A binder for this bacterial core-binding (CB) domain-containing protein faces a mixed surface. It has to cover hydrophobic side chains spread across neighbouring helices while accommodating the acidic, basic and polar groups around them.

Target sequence: MAKPPKKLMEQVQDIIRLKHYSYSTEKTYISWIRRYIFFHDKRHPKDMGVDEVEAFLTHLAVQEKVSASTQNQAFNALLFLYREVLNIDLGQGINAKRAKTTRYH

Starting 91-residue minibinder: SPVSREGIEEAAEGLREALEAARRGKVSKLEALLQIILNRVQLRYSRPYSPETGRELFDLLERARKAAEAGDFDEAARLQRRYAERVRRAQ

The binder engages mainly through its second helix. All structures and binding effects here are evaluated computationally, and none is measured.

## Mutant 1

Q: Does the binder bind the target better with P2Y, E31F and Q42L?

A: No, predicted binding is far worse than at the start. Binder Glu31 forms a salt bridge with target Arg83, and binder Gln42 a hydrogen bond with target Asn72, while loop residue Pro2 has no lasting partner. Phenylalanine and leucine cannot make those bonds, which may explain the loss, but the mutant has no reliable placement and no single change can be blamed.

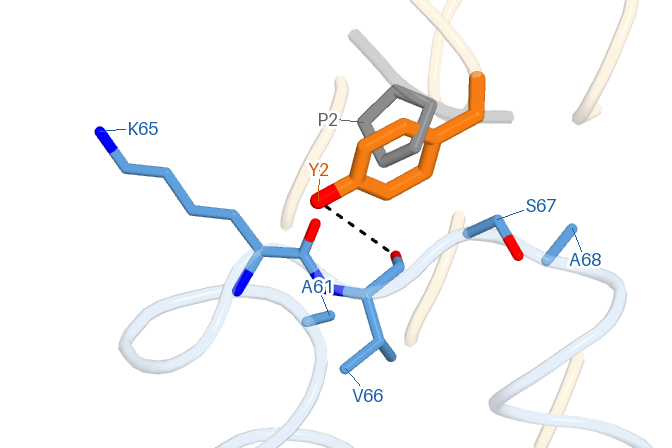
P2Y is shown near target Ala61, Val66 and Ala68, with the old side chain gray, the new one orange and target residues blue. These views use one predicted model apiece and draw its polar contacts as dashes; the text counts only contacts that most of the models share.

## Mutant 2

Q: Do E31R, L33V and R40H weaken binding?

A: Yes, they are predicted to. Binder Arg31 still touches target Leu79 but brings a like charge near Arg83, and binder His40 only grazes target Glu54, formerly a salt-bridge partner. Position 33 keeps its contact with target Val50. Elsewhere, binder Leu38 and Tyr45 gain packing, though Tyr45 loses a hydrogen bond. The broken charge pairs are the likeliest cause.

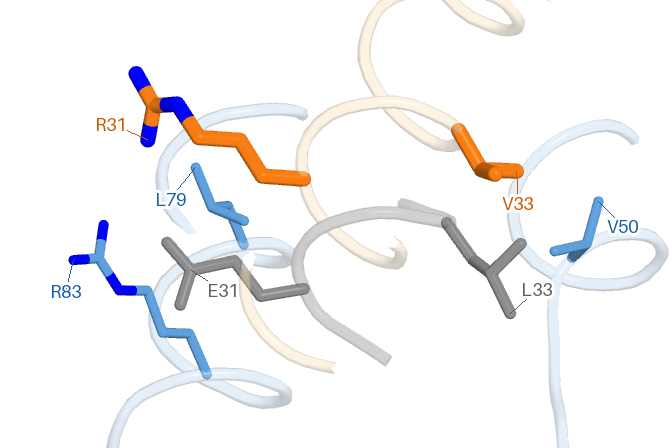
E31R and L33V are shown with target Val50, Leu79 and Arg83.

## Mutant 3

Q: Before Y45Q goes on an order sheet, does it hurt binding?

A: Yes, predicted binding suffers badly. Tyr45, on the binder's second helix, rests against target Ala61 and Val62 and hydrogen-bonds to the Ala61 backbone. With glutamine, no convincing complex emerges, perhaps because a flexible polar group suits this nonpolar patch poorly.

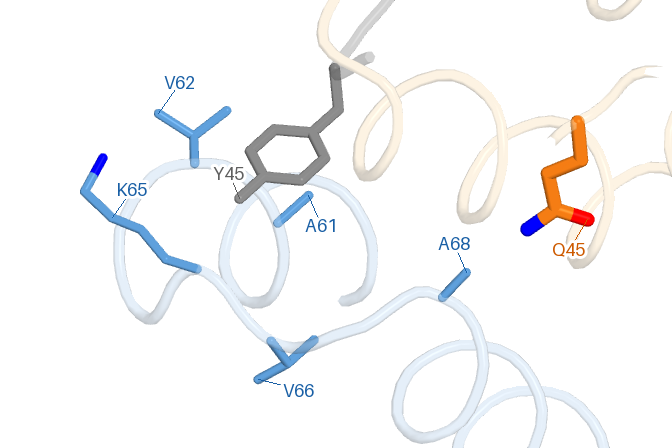
Y45Q is laid onto the earlier pose beside target Ala61 and Val62.

## Mutant 4

Q: How would you characterise the effect of L34F?

A: Unfavourable: modelled binding suffers. Binder Leu34 sits against target Val50, Val53 and Phe75. Phenylalanine keeps these partners and also reaches Leu78, Leu79 and Tyr82. More contact need not mean a better fit, and the ring may crowd this hydrophobic hollow.

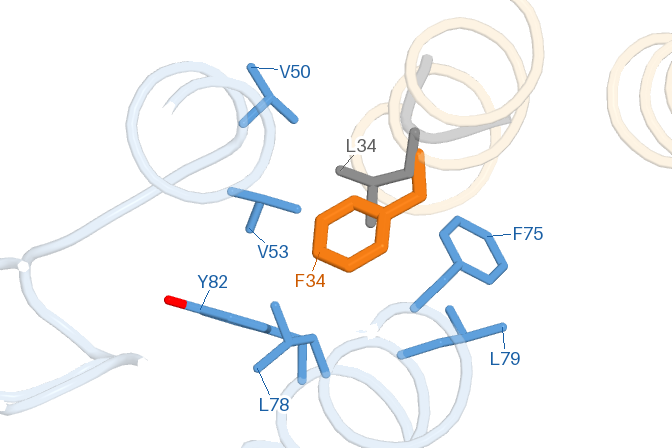
L34F is shown among target Val50, Val53, Phe75, Leu78, Leu79 and Tyr82.

## Mutant 5

Q: What's the verdict on L34D, Q35M and Y45M?

A: Unfavourable, with much weaker predicted binding. Binder Leu34 and Gln35 both contact target Phe75, and binder Tyr45 covers target Ala61, whereas the mutant cannot be placed reliably. Burying aspartate's charge among hydrophobic residues is probably costly, though the methionines may contribute.

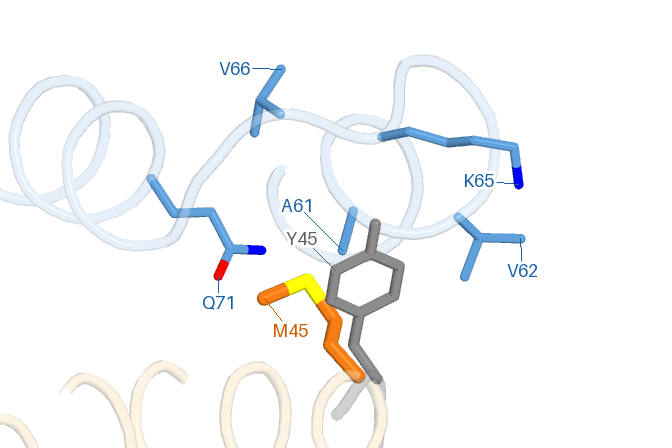
Y45M is laid onto the earlier pose near target Ala61, Val62 and Gln71.

## Mutant 6

Q: Does the binder bind better with V41Y?

A: No, it is predicted to bind far worse. Val41, on the binder's contact helix, leans on target Leu57. Tyrosine leaves the binding mode uncertain, suggesting too little room for a large side chain.

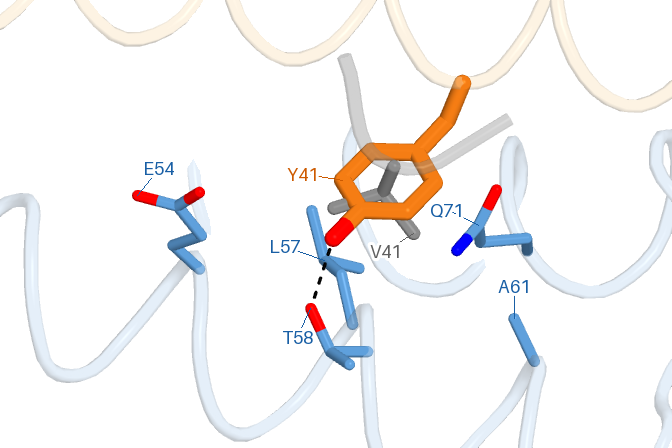
V41Y is shown with target Glu54, Leu57 and Thr58.

## Mutant 7

Q: Does L30F weaken binding?

A: Yes, sharply, according to the prediction. Leu30, early in the binder's second helix, lies against target Tyr82. Phenylalanine is also hydrophobic, yet gives no dependable complex, so shape may matter here as well as greasiness.

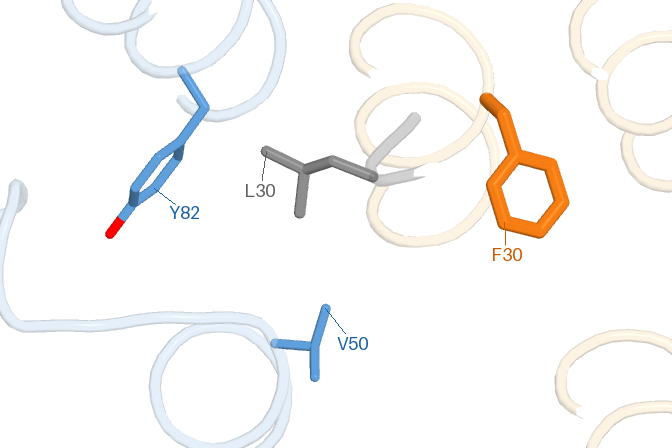
L30F is laid onto the earlier pose beside target Val50 and Tyr82.

## Mutant 8

Q: Before anyone orders Y45V, does it hurt binding?

A: No, it is predicted to help greatly, and this becomes the best design so far. Binder Val45 keeps contact with target Ala61 while giving up Val62 and the backbone hydrogen bond. The contacts alone don't explain the gain. A compact nonpolar group may suit this spot better than bulky tyrosine or polar glutamine.

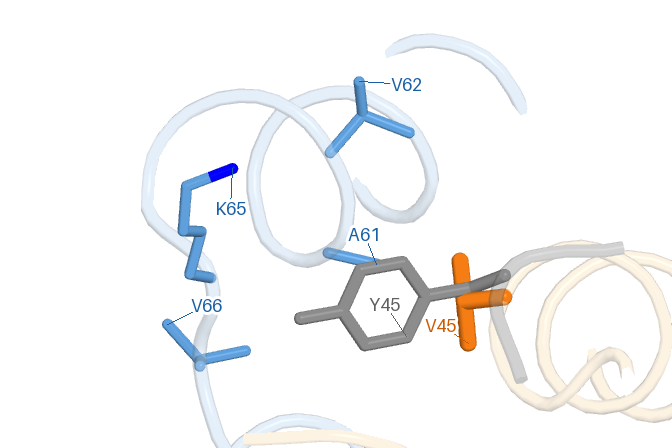
Y45V is shown near target Ala61 and Val62.

## Mutant 9

Q: With Y45V carried forward, how would you characterise V41K?

A: Unfavourable: computed binding suffers greatly. Binder Val41 offers target Leu57 a small nonpolar surface, while the lysine mutant finds no clear docking position. Target Glu54 is nearby, but any attraction seems insufficient to offset a long, charged side chain.

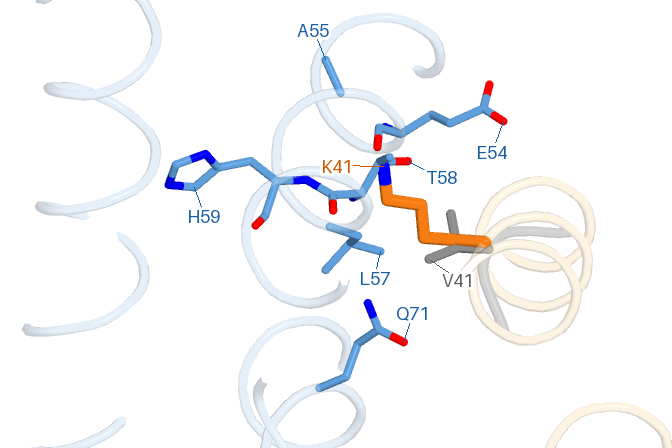
V41K is laid onto the earlier pose near target Glu54, Leu57 and Thr58.

## Mutant 10

Q: What's the verdict on Q35H?

A: Neutral. Predicted binding is about the same, and the change is not kept. Glutamine and histidine at binder position 35 both rest on target Phe75, and apparently serve similarly well.

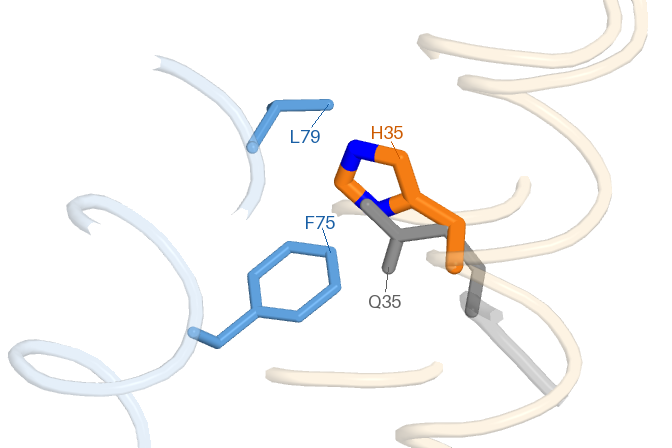
Q35H is shown with target Phe75 and Leu79.

## Mutant 11

Q: Does the binder bind better with R40H?

A: No, predicted binding is worse. The salt bridge from binder Arg40 to target Glu54 gives way to a glancing contact, and the binder shifts. Histidine is shorter and mostly uncharged at neutral pH, so it probably lacks both the reach and the charge for this pairing.

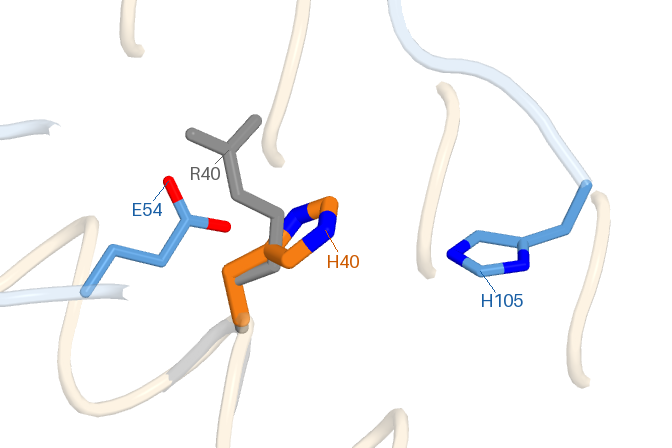
R40H is shown with target Glu54 and His105, with the old binder laid onto the new pose.

## Mutant 12

Q: Do Q35H, I37A and E62D weaken binding?

A: No, they strengthen predicted binding, and all three join Y45V in the best design so far. Binder His35 keeps the contact with target Phe75, and Ala37 that with target Glu54, while position 62, on the third helix, has no steady partner. Binder Arg40 gains packing against target Glu54, though the hydrogen bond to target Asn72 is lost. Since Q35H alone is neutral, alanine making room around Glu54 is a plausible explanation, but no mutant isolates it.

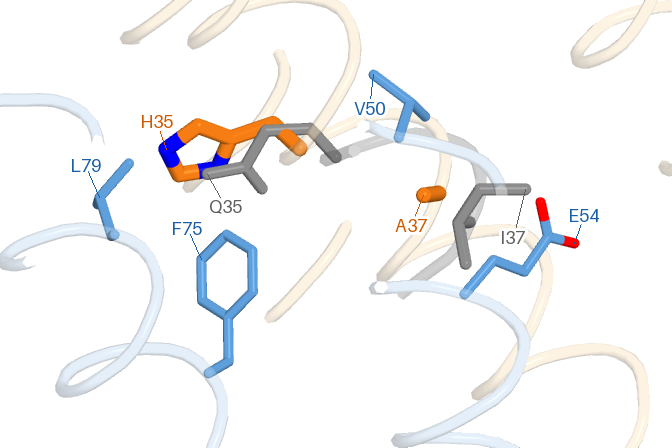
Q35H and I37A are shown with target Val50, Glu54, Phe75 and Leu79.

## Mutant 13

Q: Before G25W, K29N and V41M are ordered, do they hurt binding?

A: Yes, expected binding suffers severely. Binder Gly25, in a loop, and Lys29, on the second helix, have no persistent contacts, whereas Val41 touches target Glu54 and Leu57. The mutant's placement is unresolved. Methionine's length fits the trouble with larger residues at 41, although the other changes could disturb the binder's fold.

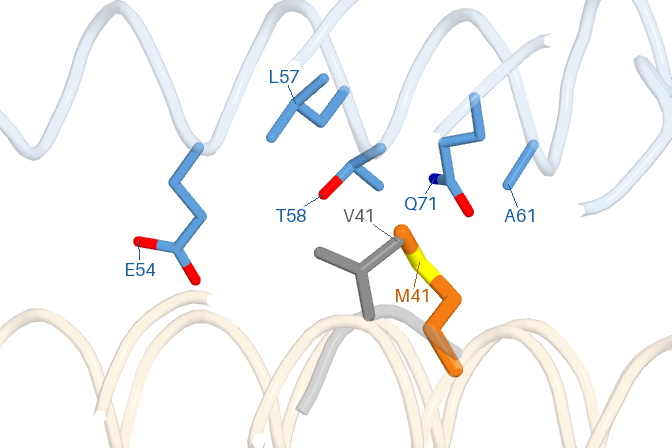
V41M is shown near target Glu54, Leu57 and Thr58.

## Mutant 14

Q: How would you characterise the effect of R81E?

A: Neutral: modelled binding is essentially unaltered, and the change is left behind. Neither residue at this position on the binder's fourth helix engages the target, which probably explains why reversing the charge matters little.

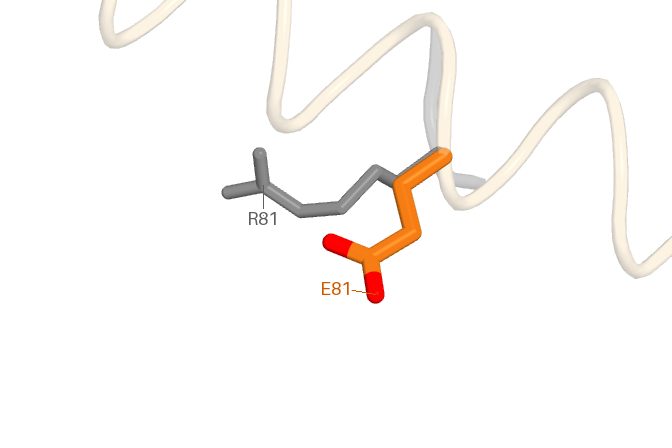
R81E is shown with no target residue close enough to draw.

## Mutant 15

Q: What's the verdict on I8L?

A: Favourable: predicted binding improves, making this the best design so far. Position 8, on the binder's first helix, has no steady target contact before or after. The binder shifts, however, so its Val41 reaches target Thr58 and its Gln42 regains the hydrogen bond to target Asn72. The effect looks indirect, perhaps through packing within the binder.

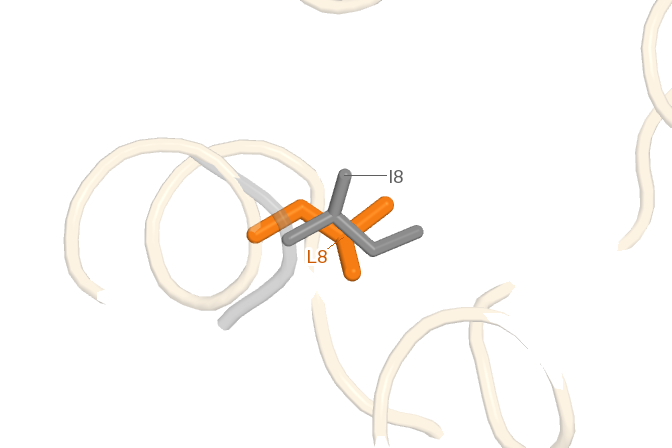
I8L is shown with no target residue near enough to appear.

## Mutant 16

Q: Does the binder bind better with E10L?

A: No, predicted binding is about the same, so the change is not adopted. The binder shifts, but either residue at this first-helix position only brushes target Asn72, presumably too lightly to matter.

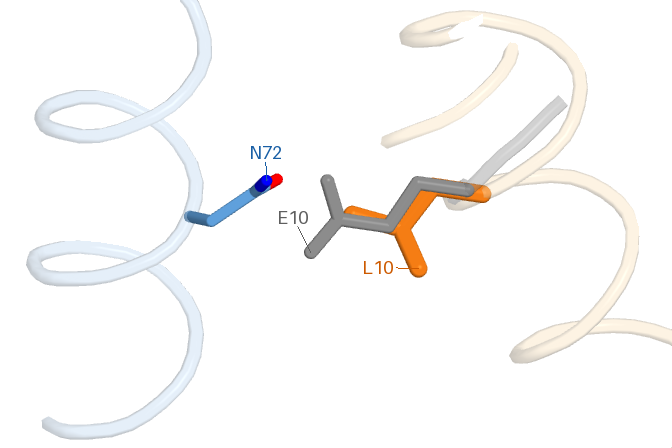
E10L is shown beside target Asn72.

## What the target wants

The best design overall carries I8L, Q35H, I37A, Y45V and E62D. It has a confidently modelled interface and is predicted to bind far better than the start.

Final sequence: SPVSREGLEEAAEGLREALEAARRGKVSKLEALLHIALNRVQLRVSRPYSPETGRELFDLLDRARKAAEAGDFDEAARLQRRYAERVRRAQ

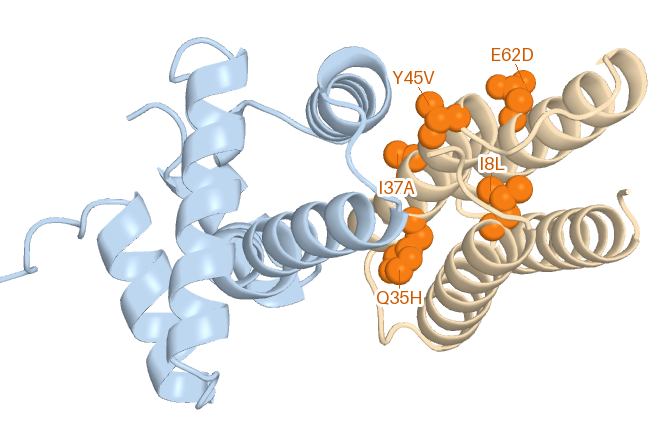
The final complex shows the target in pale blue and the binder in pale orange, with side chains that differ from the start as orange spheres.

The predictions favor a second helix with modestly sized aliphatic side chains: Leu30 against target Tyr82, Leu34 against target Val50, Val53 and Phe75, Val41 against target Leu57, and Val45 against target Ala61. Binder Leu38, never varied, also covers target Phe75, as does either glutamine or histidine at 35. Alanine is accommodated at 37.

Around this core, they favor complementary charges, with binder Arg40 facing target Glu54 and, on less direct evidence, binder Glu31 facing target Arg83. Binder Gln42 adds a hydrogen bond to target Asn72, and leucine is preferred at 8, away from the interface. They argue against phenylalanine at 30 or 34, large or charged residues at 41, glutamine at 45, breaking the salt bridges and, probably, burying a charge at 34.